Side-chain changes in a nanobody designed against a bacterial DUF4911 domain-containing protein

Target, DUF4911 domain-containing protein: MKSKNWLIQLPRDKIAFFQWVIEAHDGLAQFRTVDPYKAIIKLMVPPGSESDLEELISHLAKEMGFEISFIHKK

Starting nanobody (VHH), numbered sequentially along the chain: QVQLVESGGGLVQPGGSLRLSCAASRSISSLAGTGWYRQAPGKERESVASHYGPFGPKYADSVKGRFTISRDNAKNTVYLQMNSLKPEDTAVYYCTTLQEGQDRRSWGQGTQVTVSS

This is the structural model for those sequences.
């Protein structure tokens, strides 16, 4: 069972906040910034965490009023 | 950039309590978040407590019910109350903050907490 890589684009001024949220949820995903200028980040998602992570992202986008674009989920 | 200075660490017996303070060098009234991380020897740094955005405080499972994050805006200070301390809580504790509109968090240099008989 291999971790999956999700590439995500979000507003540049939300990267640090999003990273903090991910880090505060133990074992949900690992965070890496791929392109800080274009605000592209990578989440390394353990098997079985996909639904919880999508739910968190959806909740965050709704509550904070910012958009998250999935580039790919492999 | 905000400079952060942690204090209140030390040596304490298991079951004891400590209150960590994190003094900010400038106003913290517009912070998007405050938090505490820790790093024990040979281990990766981990989140301990965070309070960010419109959400309530979030705690690591290992400290839930024992640690409480708070802040005093008039004193530009963030706190971590640590109760029922265990040897596993031994680590350097780091304060971190995120100002609104900034793309990087500020970090303190850390304060050592040692829980030992």
């Amino acid at each position: 069972m291999k971790s999956k890589n999700w590439l995500i684009q979000l507003p540049r001024d939300k990267i640090a906040f999003f990273q903090w949220v991910i880090e505060a949820h133990d074992g949900l995903a690992q965070f890496r910034t791929v392109d800080p200028y274009k605000a592209i980040i990578k989440l390394m998602v353990p098997p079985g965490s996909e639904s919880d992570l999508e739910e968190l992202i959806s909740h965050l986008a709704k509550e904070m009023g910012f958009e998250i674009s999935f580039i790919h989920k492999k | 950039q905000v400079q952060l200075v942690e204090s209140g660490g030390g040596l304490v017996q298991p079951g004891g309590s400590l209150r960590l303070s994190c003094a900010a060098s400038r106003s913290i009234s517009s912070l998007a978040g405050t938090g505490w991380y820790r790093q024990a020897p040979g281990k990766e740094r981990e989140s301990v407590a965070s309070h960010y955005g419109p959400f309530g405080p979030k705690y690591a499972d290992s400290v839930k019910g024992r640690f409480t994050i708070s802040r005093d805006n008039a004193k530009n200070t963030v706190y971590l109350q640590m109760n029922s301390l265990k040897p596993e809580d031994t680590a350097v504790y780091y304060c971190t903050t995120l100002q609104e509109g900034q793309d990087r968090r500020s970090w303190g240099q850390g304060t050592q907490v040692t829980v030992s008989s």

All structures and effects are computed rather than measured, with each effect derived by comparing predicted interfaces.

1. If G53D is made, binding to the target is likely to be comparable to that of the starting design. G53, in CDR2, only grazes target F17, and the aspartate instead grazes target M64. Binder Y52 loses its contact with target A24, binder P54 loses target M64, and framework D61 approaches the like-charged target D26. These shifts have little net effect, and the starting design remains the incumbent.

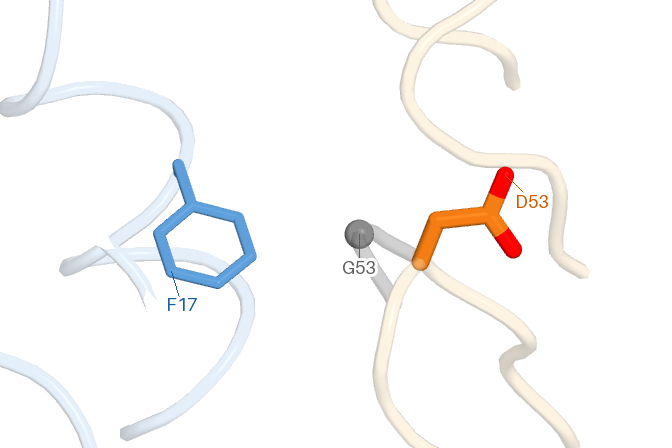
G53D beside target F17, with the old side chain in gray, the new one in orange and target residues in blue. In every panel, a dashed line is a polar contact in that particular model; only those that persist from model to model count as bonds in the text.

2. The model suggests that R105Y leaves affinity for the target lower than before. R105, in CDR3, lies against target W20 and forms a salt bridge with target E23. The variant cannot be placed reliably on the target, so its contacts are unknown. Tyrosine could in principle cover a tryptophan but has no positive charge to pair with glutamate, which makes loss of the salt bridge a plausible cause. R105 is retained.

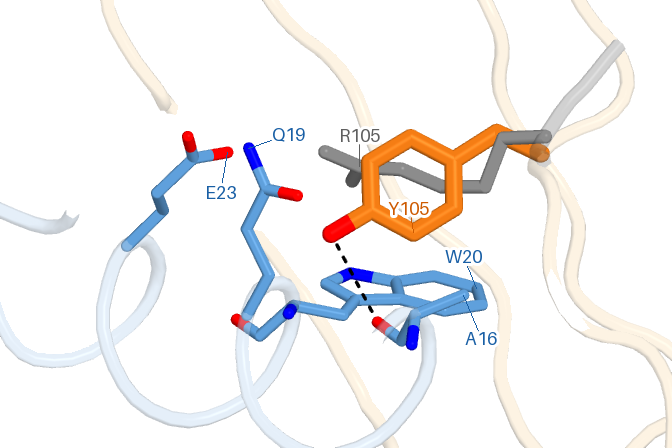
R105Y with target A16, Q19, W20 and E23.

3. With R104I in place, the binder is predicted to match the incumbent. This CDR3 position makes only glancing contact with target A16, whether it holds arginine or isoleucine. Unlike its neighbor R105, it appears too peripheral for charge or hydrophobicity to matter much. The change is not kept.

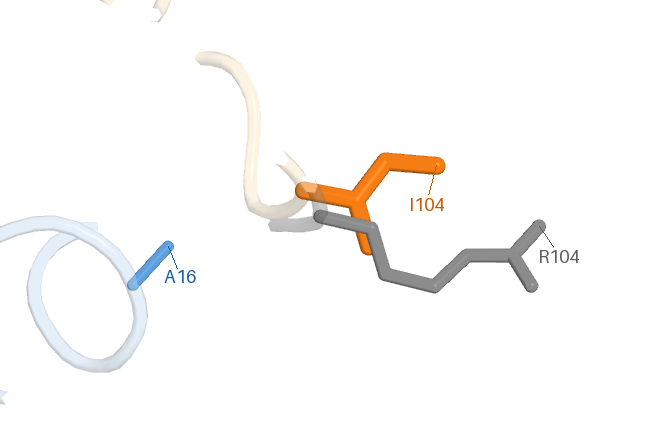
R104I with target A16.

4. If F55A/T96L/R104Q is introduced, binding is likely to be poorer. In the incumbent, F55 of CDR2 rests against target L60, E63 and M64, T96 of CDR3 meets target W20, and R104 brushes target A16. No dependable binding geometry emerges for the variant. Alanine removes most of a hydrophobic side chain, and leucine may crowd W20 where the smaller threonine fits. The tolerance already seen at position 104 makes R104Q a less likely cause, but the effects cannot be separated. All three are discarded.

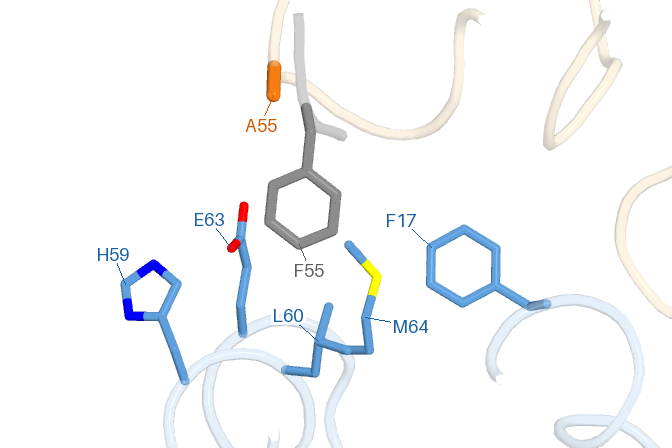
F55A with target F17, H59, L60, E63 and M64.

5. The model suggests that G53L/K58W/L98I lowers affinity. Before the changes, G53 grazes target F17, K58 of CDR2 lies along target A24 and H25, and L98 of CDR3 contacts target A16, F17 and W20. The variant's placement is uncertain. Tryptophan may be too bulky at position 58, or the β-branched isoleucine may fit less well than leucine at 98, but no single change can be blamed. The incumbent stands.

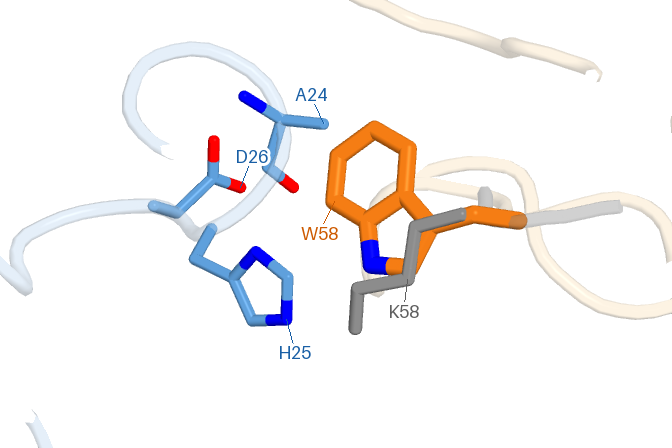
K58W with target A24, H25 and D26, with the variant laid onto the earlier design's pose.

6. With Y52L in place, the binder is predicted to outperform the incumbent. Y52, in CDR2, spans target F17, W20, V21 and A24, and leucine keeps all of these except A24. Binder A32 in CDR1 gains contact with target F17, while binder S50 loses its hydrogen bond to target W20 and binder F55 leaves target E63 and M64. A smaller, fully nonpolar side chain may let the loop settle more closely on this hydrophobic helical face. The variant becomes the incumbent.

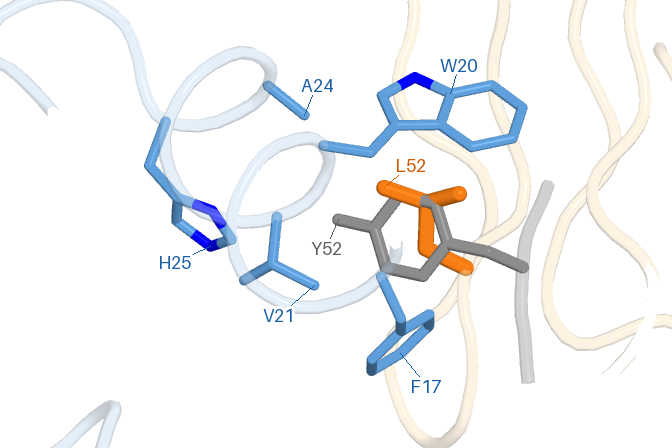
Y52L with target F17, W20, V21, A24 and H25.

7. If L52N is made, binding is likely to be far poorer. The leucine sits among target F17, W20 and V21, and with asparagine the model finds no convincing arrangement of the complex. The two side chains are similar in size, so polarity is the probable problem: burying an amide among nonpolar groups costs hydration with little in return. L52 is retained.

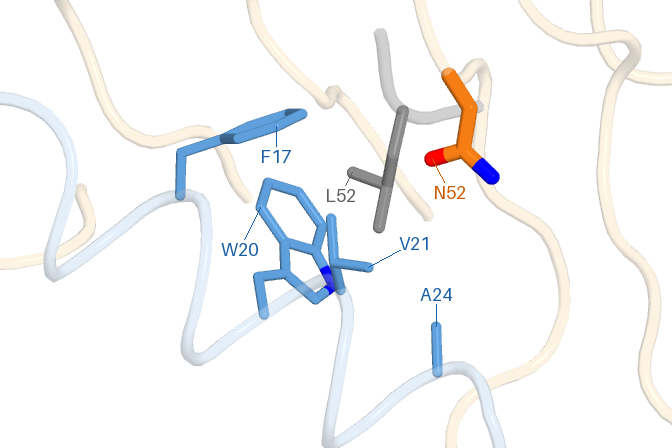
L52N with target F17, W20, V21 and A24, with the variant laid onto the earlier design's pose.

8. The model suggests that T34V leaves affinity where it was. Threonine and valine at this CDR1 position each just reach target W20. They have nearly the same shape, and the exchange of a hydroxyl for a methyl group seems to matter little at so light a contact. The incumbent is unchanged.

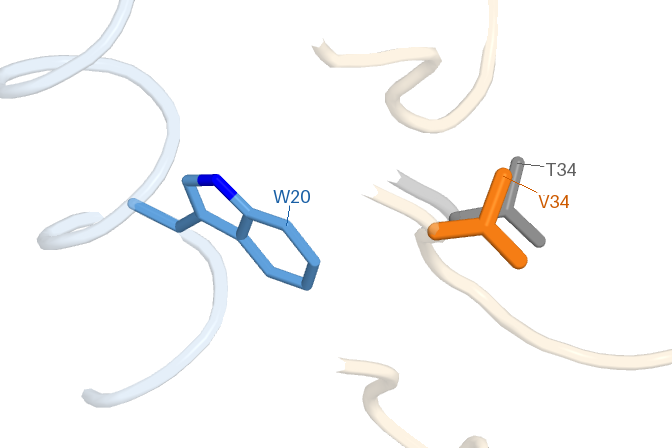
T34V with target W20.

9. With F55L in place, the binder is predicted to outperform the incumbent. In the L52 background, F55 contacts target V21, H25, L56, H59 and L60, whereas leucine concentrates on V21 and L60. Elsewhere, framework Y37 comes to rest against target W20, binder S50 recovers its hydrogen bond to W20, and binder D61 gains a backbone hydrogen bond with target D26. The smaller side chain touches less of the target but apparently lets the rest of the binder seat better. F55L is carried forward.

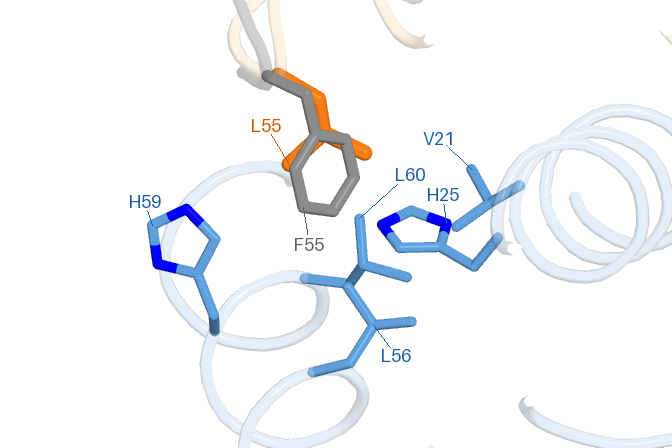
F55L with target V21, H25, L56, H59 and L60.

10. If R104E is made, binding is likely to be comparable. The arginine's marginal contact with target A16 disappears, and the glutamate makes no persistent contact of its own. Tolerance of a full charge reversal supports the view that position 104 lies outside the working interface. R104 stays.

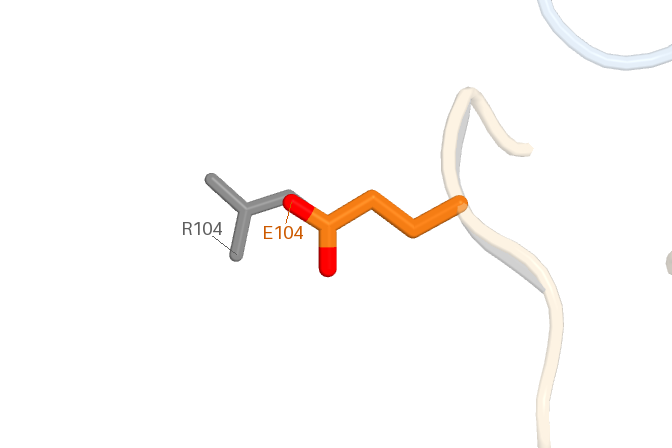
R104E, with no target residue close enough to be drawn.

11. The model suggests that L52Y leaves affinity far lower than before. The change replaces the leucine seated on target F17, W20 and V21, and the variant has no well-defined position on the target. The starting design accommodates tyrosine here, but alongside F55. The size of the loss suggests that the fit reached with L55 depends on the smaller residue at 52. The reversion is rejected.

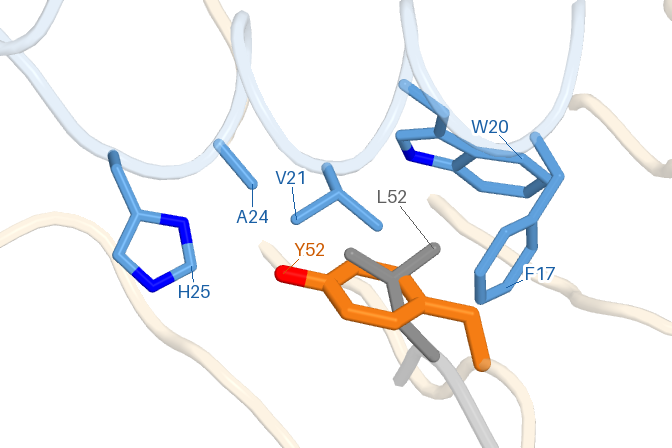
L52Y with target F17, W20, V21, A24 and H25.

12. With Q99E in place, the binder is predicted to match the incumbent. Neither glutamine nor glutamate at this CDR3 position holds a lasting contact with the target, so the added negative charge has no evident partner to attract or repel. The change is not adopted.

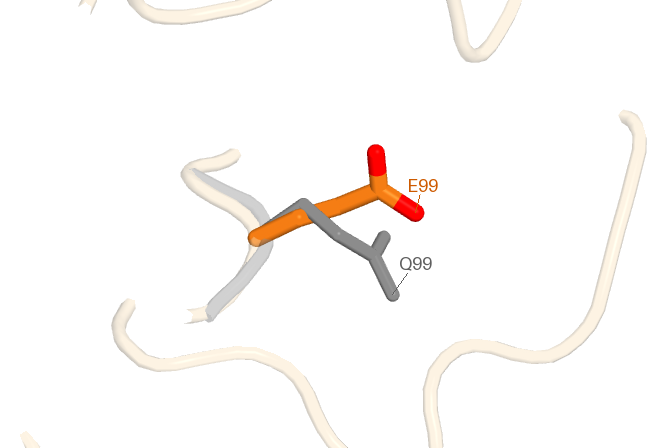
Q99E, with no target residue close enough to be drawn.

13. If G53L/P54A/K58V is introduced, binding is likely to be better. All three changes lie in CDR2. G53 has no stable contact in the incumbent, whereas L53 bridges target F17 and M64. A54 keeps the proline's contact with target M64 and adds a backbone hydrogen bond with target H59, perhaps because removing the ring frees the backbone. V58 covers target A24 and H25 as lysine does, with a shorter, uncharged side chain. The added hydrophobic contact and hydrogen bond plausibly help, although no change is tested alone. G53L also appears in the poorer variant 5, so its accompanying changes or the background evidently matter. All three changes enter the incumbent.

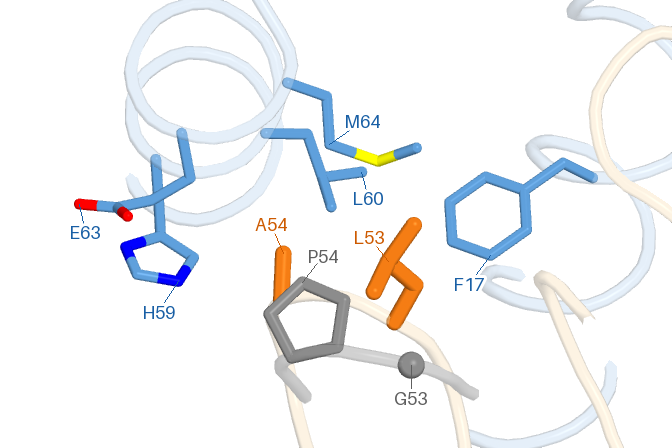
P54A and G53L with target F17, H59, L60, E63 and M64.

14. The model suggests that L52Y, now in the remodeled CDR2, leaves affinity far lower than before. Leucine still contacts target F17, W20 and V21 in the incumbent, and the tyrosine variant again cannot be positioned with confidence. The neighboring changes apparently make no room for the larger ring and its hydroxyl. L52 is kept.

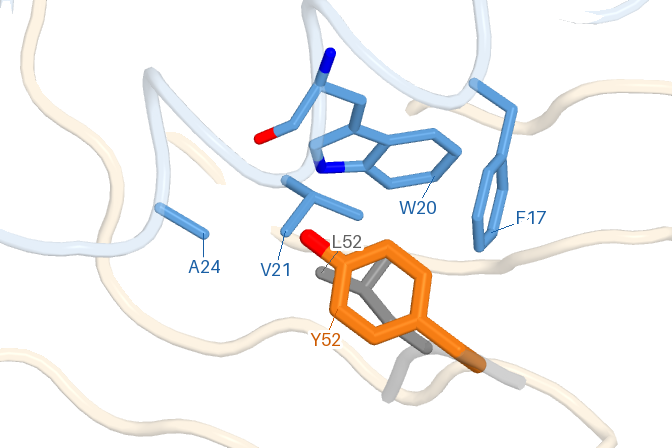
L52Y with target F17, W20, V21 and A24.

15. With G33Y in place, the binder is predicted to fall far short of the incumbent. G33, in CDR1, only skims target W20, while tyrosine presses against both F17 and W20 of the target. However, binder A32 and L53 both lose target F17, and binder A54 loses its backbone hydrogen bond with target H59. The ring seems to win its contacts by displacing its neighbors, and losing glycine's flexibility may also strain the loop. G33 is retained.

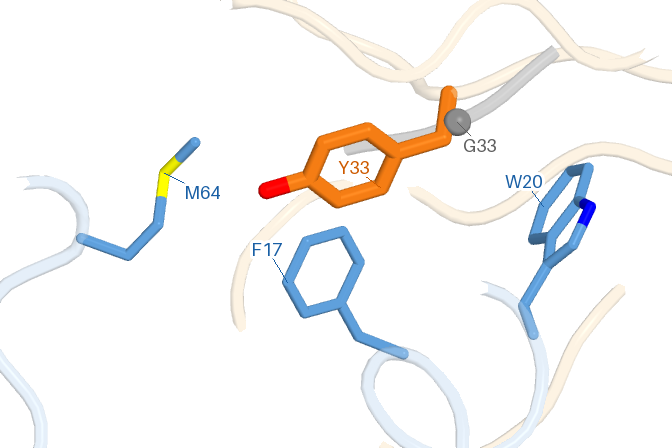
G33Y with target F17, W20 and M64.

16. If T34V/L55N/L98F is introduced, binding is likely to be far poorer. Position 34 still only brushes target W20. L55 is nestled against target V21, L56 and L60, but asparagine gives these up and merely grazes target H59. F98 keeps the leucine's contacts with target F17 and W20 but not A16. Binder L53 gains contact with target E63, and binder A54 forms a backbone hydrogen bond with E63 while losing target M64. T34V alone is neutral in variant 8, and the lost hydrophobic contacts point toward L55N, but L98F may also contribute. The incumbent stands.

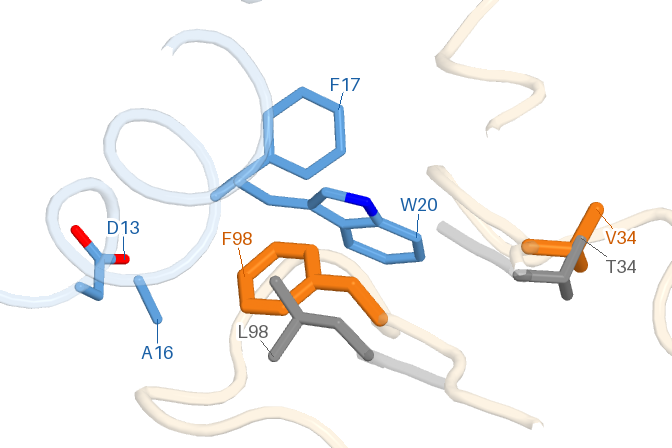
L98F and T34V with target D13, A16, F17 and W20.

The best design overall is variant 13, which carries Y52L/G53L/P54A/F55L/K58V. Its interface is modeled with confidence, and it is predicted to bind far better than the starting design.

Final sequence: QVQLVESGGGLVQPGGSLRLSCAASRSISSLAGTGWYRQAPGKERESVASHLLALGPVYADSVKGRFTISRDNAKNTVYLQMNSLKPEDTAVYYCTTLQEGQDRRSWGQGTQVTVSS

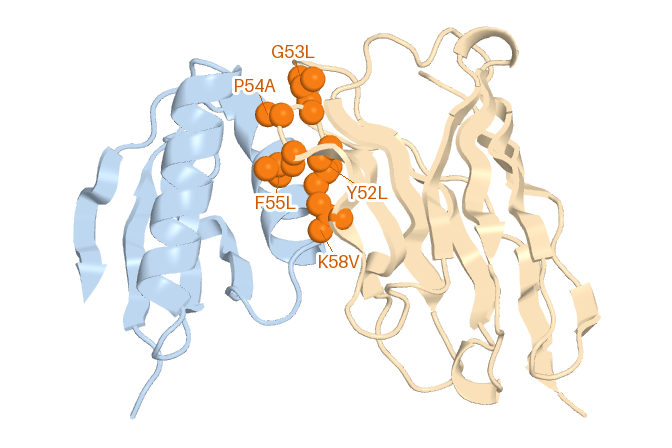
The whole final complex, with the target in pale blue, the binder in pale orange and the side chains that differ from the start as orange spheres.

For this target, the predictions favor close aliphatic coverage of the hydrophobic surface formed by F17, W20 and V21 together with L56, L60 and M64. Binder CDR2 supplies much of it. Leucine at 52 and at 55 has the most direct support, each being preferred to the original aromatic residue. L53, A54 and V58 are favored as a set, reaching target F17, M64, H59, A24 and H25. Target W20 is further enclosed by binder Y37, S50, T96, L98 and R105, and binder A32 helps to cover target F17.

The predictions also favor keeping the polar partners around this core: binder R105 for its salt bridge with target E23, with Y37 and S50 present in the best design as hydrogen-bond partners for target E23 and W20. They argue against asparagine or tyrosine at binder position 52, a bulky ring at 33, tyrosine at 105 and, less certainly, a small or polar residue at 55. Binder positions 34, 99 and 104 tolerate the single changes tried but gain nothing from them. Overall, the model prefers side chains that fill the hydrophobic surface without displacing their neighbors, even where a larger residue would touch more of the target.